Side-chain swaps in an antibody against molybdenum cofactor guanylyltransferase

The target was molybdenum cofactor guanylyltransferase from Wohlfahrtiimonas, possibly a single domain of it, and the binder was an antibody Fv. All structures and binding effects here were computed from predicted interfaces, and none was measured.

Target sequence: MSRIIGLILSGGAGSRLGGVNKGLVDIAGKPLAAHVYDRLAPQVDAVYLSANHDQAAYRNICANIIEDQPEFYRDGPLAGLHSLIPYVDADDLIQVVTCDAPLLPRDLVAVQQDYLRAHQLDAVWPSDGERDHYGVLMVKGRCLPELTQLLKDQKRRIRDFLTQMNSGAVPFADPTAFINGNDSAALERIATILKDKTC

Starting design: VH: EVQLVESGPGLVQPSQSLSITCTVSGFSDTPDNIHWVRQSPGKGLEWLGVIFSLGITKYNAAFISRLSITKDNSKSQVFFKMNSLQPNDTAVYYCDREDESTGLIEYWGQGTLVTVSA VL: DVLMTQSPLSLPVSLGDQASISCRSSQTLAHEYGHYFLEWYLQKPGQSPKLLIYKASKVYYGVPDRFSGSGSGTDFTLKISRVEAEDLGVYYCFQGVGEQATFGGGTKLEIK

Here is the predicted structure of the unmutated complex.
């Protein structure tokens, strides 16, 4: 019986000059990462959160905190995904999300799983007609061991990983579902949508 | 890939303000932090400041009194403004992209030469 | 401020030579897990700087393996095992620890 494992990527530590930890930015009464957790947790069997700093604050959101392996420390989002390898089986499905996308569809996992199975794919991500959202990746657990060599080869982009397997985009109609909180205008839009209880 | 293009005035009179626009294009998996660096004949590369993805800025202390970095995410543009230019501000000005997740400055614009007339 | 001092300022070479460039910081660049956040850039004539080495010793994607970086604490070295014509230009070390980023003064690698 395969499981579905969620992974929230908190991103890096920001700039070396001390940027903002986006996952801990409060919006509509709680951190961005908490909104993401609340959307993802009902859809999966377990949730892990990848964070290389502020782990105490993130533990208030998710009980399962993982860090980059020392060899790949701060080598980008694939290093975060690589850190999940000890916790997953080959037959598991992994739903990756970023900590700054709090409006994820409540049926995200079901839609992506159905599409992945129907098209016999190893990985899928949502496309909203405007953008591909590679950070909202569903992938088979058997594909994760390839990450070790990719990271040793200095390949850090999610698309570098996706070229290793059969992958495809899943259509989603609503681009607002995948808004990242990556500027003050986006955060304001997210706050407005979250206060509208029909979302 | 990420690309950056600086657009500036070329020639500036002493005591005037300099405005440069950095247009950022291409796809990235992670947010952008945009740095400004200049290169003058006598000083090599000199870091001027950064604007983070959420809009917070940090400036080189030597420039903080006359430097302002802002952005317009709807146009994918970052704006550099420096006041009270003098001839020793003649330099090539670059905007650079830092990957927020790794902290690496990987992509540089081609640079724009700004000459402050004597 | 973290002061970055490079030596030599000019390094004349013949093609095929080994080259070694030093960078010293006024304070430690240490980070977690024994990493040192120091980068090396090459600026060829008429071009923008390009990243060669990050975290003091990791070779950036697409950079030839004749480039290597080493060092710890405050003392760092860039080495080129066999200089080629495309390696000529100015090398800069760079740090972003603390409140401000700083570059070294540069080392010009040129044909003697």

Residues are numbered sequentially along each chain. The starting antibody sat mostly on target loops. Heavy-chain CDR-H2 covered the target's Ser15 to Lys22 region, CDR-H1 reached target Pro77, Tyr134 and Ile158, and CDR-H3 lay against target Arg74 and Asp75. Light-chain CDR-L1 gathered around target Tyr73, while light-chain Glu39 and Lys55 formed salt bridges with target Arg16 and Asp75, respectively.

1. Light-chain Gln100Met replaced a CDR-L3 glutamine that grazed target Leu17. Predicted binding was essentially unchanged, and the starting design was kept. Methionine also only brushed Leu17, so its greater hydrophobicity probably had little to act on.

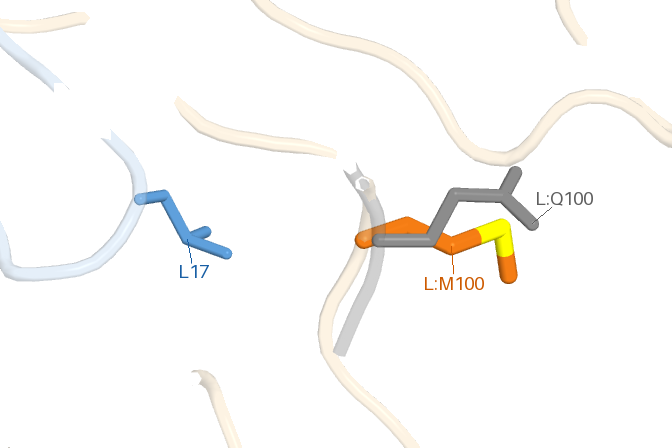
Light-chain Gln100Met near target Leu17, with the old side chain in gray, the new one in orange and target residues in blue. Each close-up shows one of several predicted models, with close polar atoms joined by dashes; only those that persist from model to model count as bonds in the text.

2. Light-chain Tyr60Lys changed a CDR-L2 tyrosine in marginal contact with target Arg156. Predicted affinity rose, making this the best design so far. The lysine merely skimmed target Gln154, but the backbones of light-chain Val59 and Tyr61 gained hydrogen bonds to Gln154, and light-chain Tyr54 gained one to target Arg156. The benefit may have come from the loop settling differently without the ring.

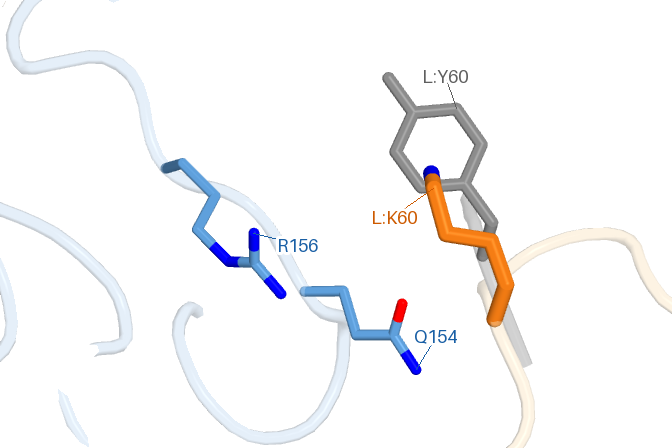
Light-chain Tyr60Lys with target Gln154 and Arg156.

3. Light-chain Gly96Ala added a methyl group in CDR-L3, where glycine had lightly touched target Arg16 and Leu17. The prediction showed no clear difference, and the swap was set aside. Alanine rested against both residues, but light-chain Lys58 lost its hydrogen bond to the backbone of target Glu71, perhaps offsetting the closer fit.

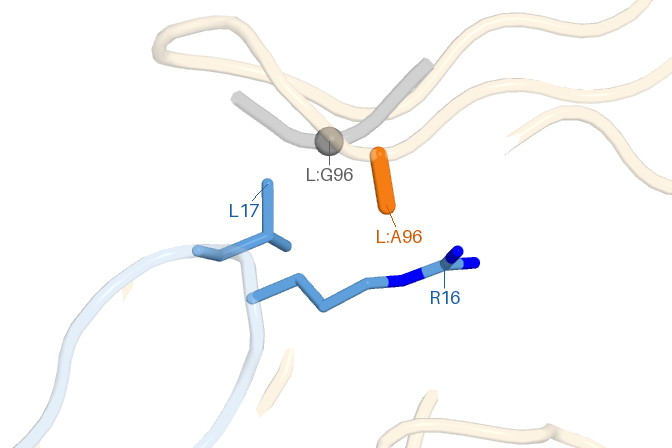
Light-chain Gly96Ala beside target Arg16 and Leu17.

4. Light-chain Tyr33Asn shortened a CDR-L1 residue that hydrogen-bonded to target Glu67 and leaned on target Tyr73. This variant was expected to be a stronger binder and was carried forward. Asparagine gave up the Glu67 bond but fitted against target Pro70 and Tyr73, while light-chain Glu32 gained a hydrogen bond to target His53. The smaller side chain plausibly let the loop seat better.

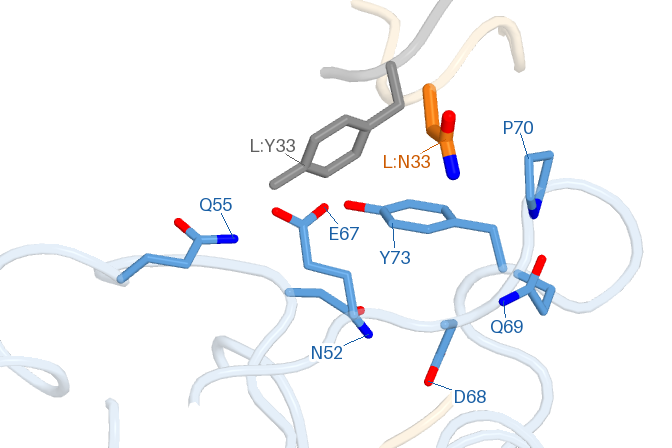
Light-chain Tyr33Asn among target residues including Glu67, Pro70 and Tyr73.

5. Heavy-chain Phe52His and Thr102Glu were tried together. The CDR-H2 phenylalanine had covered target Ser15 and Gly19, and the CDR-H3 threonine had rested on target Asp75. The pair came out behind in the prediction and was dropped. Histidine kept only the Gly19 contact, and glutamate formed a salt bridge with target Arg156 but sat close to the negative Asp75. Lost packing or repulsion could have been responsible, as neither swap was tested alone.

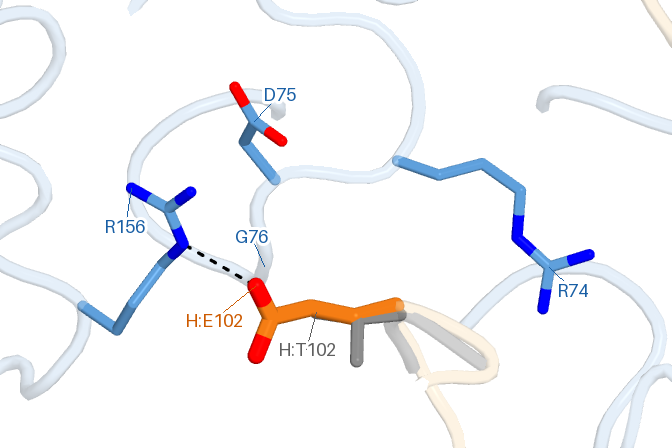
Heavy-chain Thr102Glu with target Arg74, Asp75 and Arg156.

6. Light-chain Tyr54His was paired with light-chain Val59Ile. The framework tyrosine had lain against target Gln154 and hydrogen-bonded to target Arg156, and the CDR-L2 valine's backbone had bonded to Gln154. Predicted binding was reduced, so neither was kept. Isoleucine preserved the backbone bond, whereas histidine hardly reached Gln154 and lost Arg156. The shorter ring was the likelier cause, though it was not isolated.

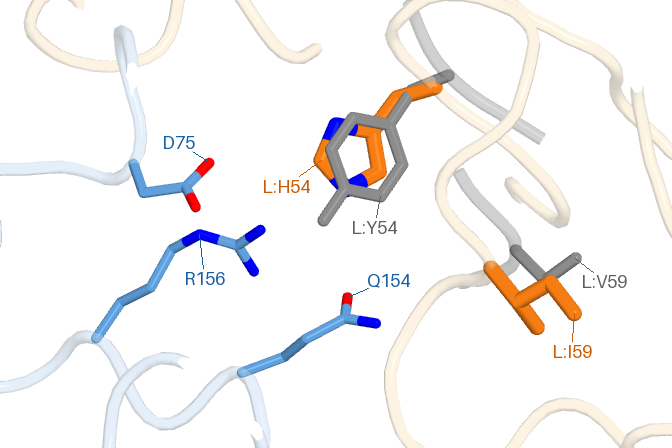
Light-chain Tyr54His and Val59Ile with target Asp75, Gln154 and Arg156.

7. Light-chain Gly96Arg put a long, positive side chain in place of the glycine that skirted target Arg16 and Leu17. Predicted affinity fell sharply, and the glycine stayed. The arginine met Leu17 but brought its charge near Arg16, and heavy-chain contacts with target Gly14, Ser15 and Leu17 were lost. Repulsion and crowding probably disturbed the fit around this loop.

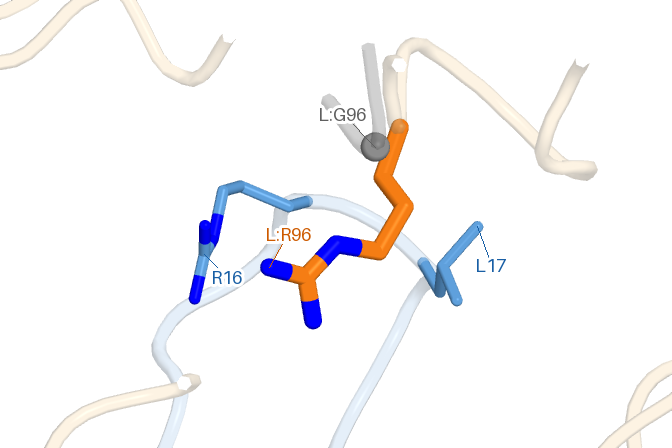
Light-chain Gly96Arg beside target Arg16 and Leu17.

8. Light-chain Lys58Thr was combined with light-chain Gly96Ala. The CDR-L2 lysine had hydrogen-bonded to the backbone of target Glu71, and the glycine had only grazed target Arg16 and Leu17. The result was a predicted gain, and both swaps entered the best design so far. Threonine made just a faint contact with target Gln154. Alanine nestled against Arg16 and Leu17 and added a backbone hydrogen bond to Arg16. That snugger fit may have helped, but this variant could not divide the credit.

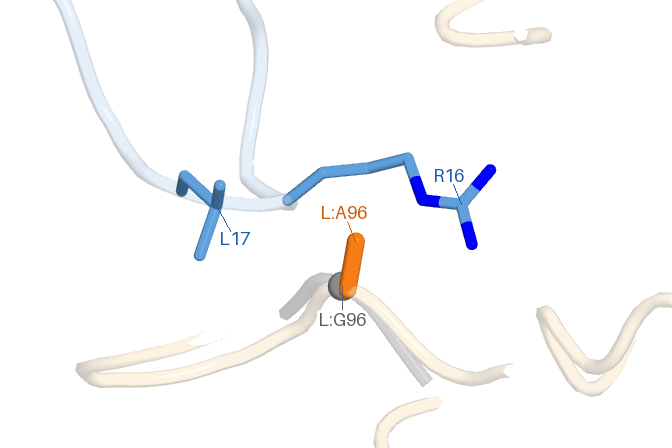
Light-chain Gly96Ala with target Arg16 and Leu17.

9. Heavy-chain Pro31Gln in CDR-H1 came with heavy-chain Ser53Gln in CDR-H2. The proline had brushed target Lys22 and Asn182, and the serine target Asn182 and Asp183. The variant was expected to be a weaker binder and was discarded. Gln53 hydrogen-bonded to Lys22 and Gln31 still grazed Asn182, but heavy-chain Phe27 and Asp29 lost hold of target Tyr134 and Ile158. Either removing the rigid proline or enlarging the serine might have shifted CDR-H1.

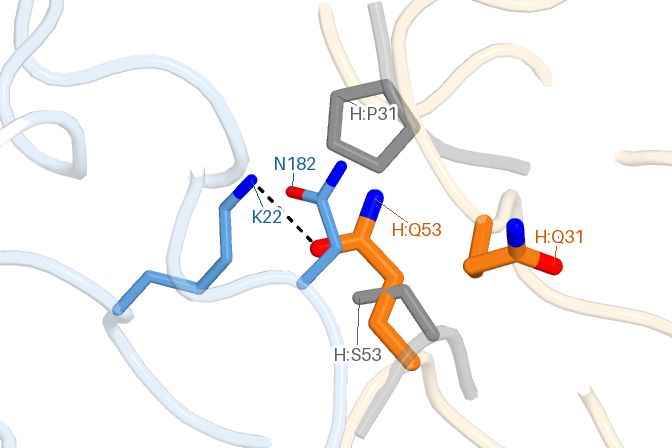
Heavy-chain Ser53Gln and Pro31Gln with target Lys22 and Asn182.

10. Light-chain Ala96Gly reverted the alanine that sat against target Arg16 and Leu17 and bonded to Arg16 through its backbone. Predicted affinity fell, so alanine was retained. Glycine left only slight contacts, and light-chain Gly98 also lost its backbone bond to Arg16. Alanine thus contributed in this background, perhaps by steadying CDR-L3, although it had been neutral in variant 3, before light-chain Asn33 and Thr58 were present.

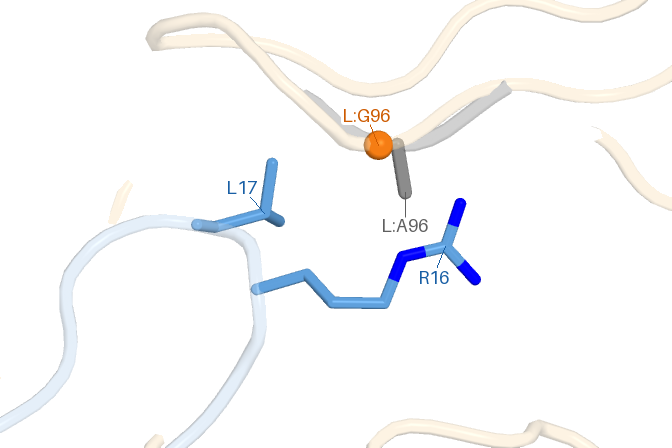
Light-chain Ala96Gly beside target Arg16 and Leu17.

11. Heavy-chain Gly103Arg replaced a CDR-H3 glycine whose backbone hydrogen-bonded to target Arg16. This brought a predicted loss and was not adopted. Arginine lay along target Gly14 and Ser15, but the Arg16 bond disappeared, as did the CDR-H1 contacts with target Tyr134 and Ile158. Accommodating the long side chain may have displaced the heavy chain.

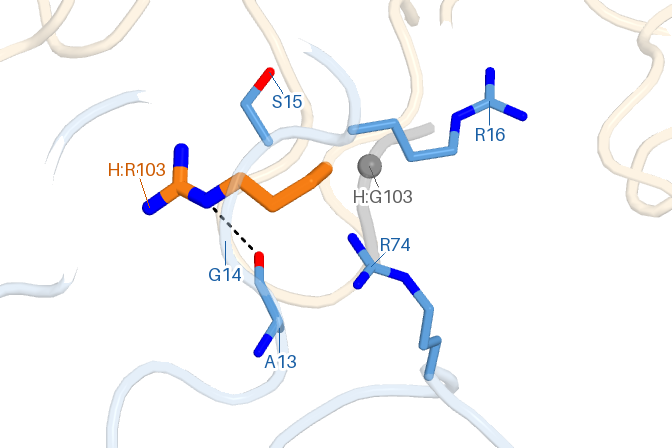
Heavy-chain Gly103Arg with target Gly14, Ser15 and Arg16.

12. Heavy-chain Thr102Trp enlarged the CDR-H3 residue resting on target Asp75. The variant came out far behind in the prediction, and threonine remained. Tryptophan left Asp75 and scarcely met target Arg74, while CDR-H1 lost packing against target Pro77, Tyr134 and Ile158. The ring was probably too bulky for this polar site.

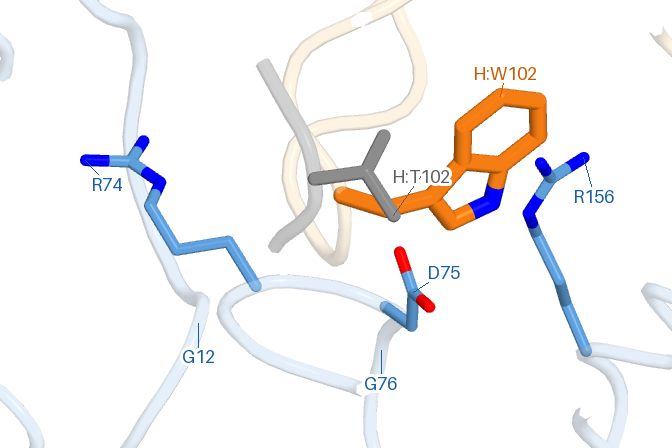
Heavy-chain Thr102Trp with target Arg74, Asp75 and Arg156.

13. Heavy-chain Leu104Phe changed a CDR-H3 leucine at the fringe of target Arg16. Predicted binding was reduced, and the swap was left out. Phenylalanine only brushed target Arg16 and Arg156. Heavy-chain Glu106 gained a salt bridge with Arg156, but light-chain contacts with target Pro70 and Arg16 were lost, suggesting that the ring nudged the light-chain loops.

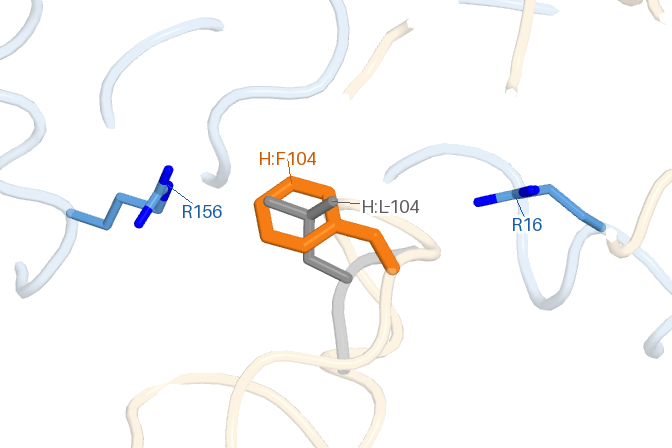
Heavy-chain Leu104Phe with target Arg16 and Arg156.

14. Heavy-chain Ile56Met altered a CDR-H2 residue lying against target Val20. Predicted affinity held about level, so the best design so far stood. Methionine kept Val20 and added target Gly19, while light-chain Gly98 lost its backbone bond to target Arg16. Either hydrophobic side chain seemed to suit the spot.

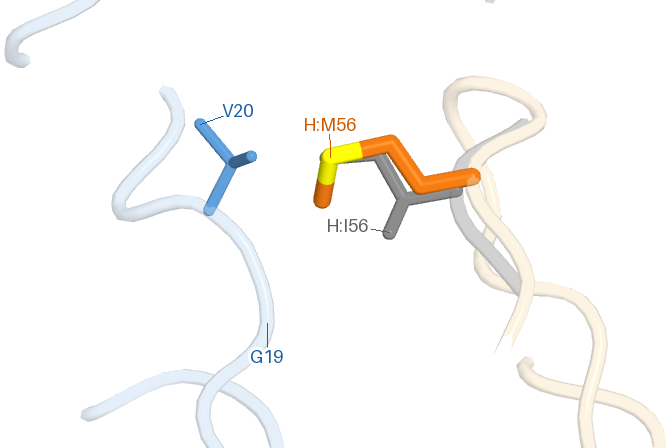
Heavy-chain Ile56Met with target Gly19 and Val20.

The best design overall was variant 8, carrying light-chain Tyr33Asn, Lys58Thr, Tyr60Lys and Gly96Ala. It was predicted to bind far better than the start, with a confidently modelled interface.

Final design: VH: EVQLVESGPGLVQPSQSLSITCTVSGFSDTPDNIHWVRQSPGKGLEWLGVIFSLGITKYNAAFISRLSITKDNSKSQVFFKMNSLQPNDTAVYYCDREDESTGLIEYWGQGTLVTVSA VL: DVLMTQSPLSLPVSLGDQASISCRSSQTLAHENGHYFLEWYLQKPGQSPKLLIYKASTVKYGVPDRFSGSGSGTDFTLKISRVEAEDLGVYYCFQAVGEQATFGGGTKLEIK

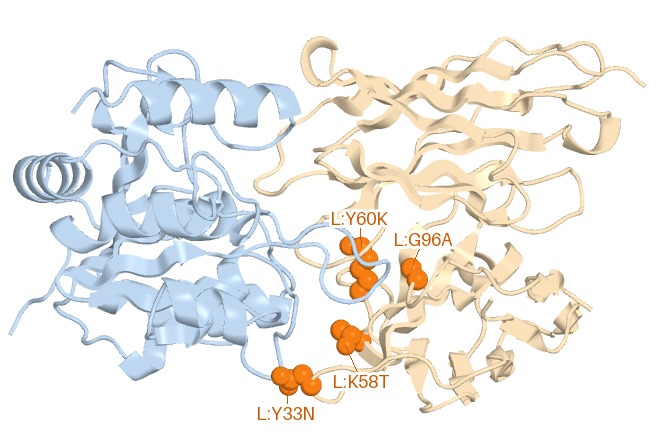
The whole final complex, with the target in pale blue, the binder in pale orange and side chains that differ from the start as orange spheres.

The predictions favored a close fit around target Arg16 and Leu17: a small alanine at light-chain 96, glycine at heavy-chain 103, and the negative light-chain Glu39 opposite Arg16. Near target Pro70 and Tyr73, they preferred compact asparagine to tyrosine at light-chain 33. Target Gln154 and Arg156 were served by light-chain Tyr54 and CDR-L2 backbone hydrogen bonds, with lysine favored over tyrosine at light-chain 60. Target Asp75 was met by the positive light-chain Lys55 and the small, neutral heavy-chain Thr102, and target Val20 by hydrophobic residues at heavy-chain 54 and 56.

The predictions disfavored arginine near target Arg16 and greater bulk at heavy-chain 102 to 104. Variants that loosened heavy-chain Phe27 and Asp29 from target Tyr134 and Ile158 also fell behind, even when they gained hydrogen bonds elsewhere, so the modelled interface favored preserving those contacts.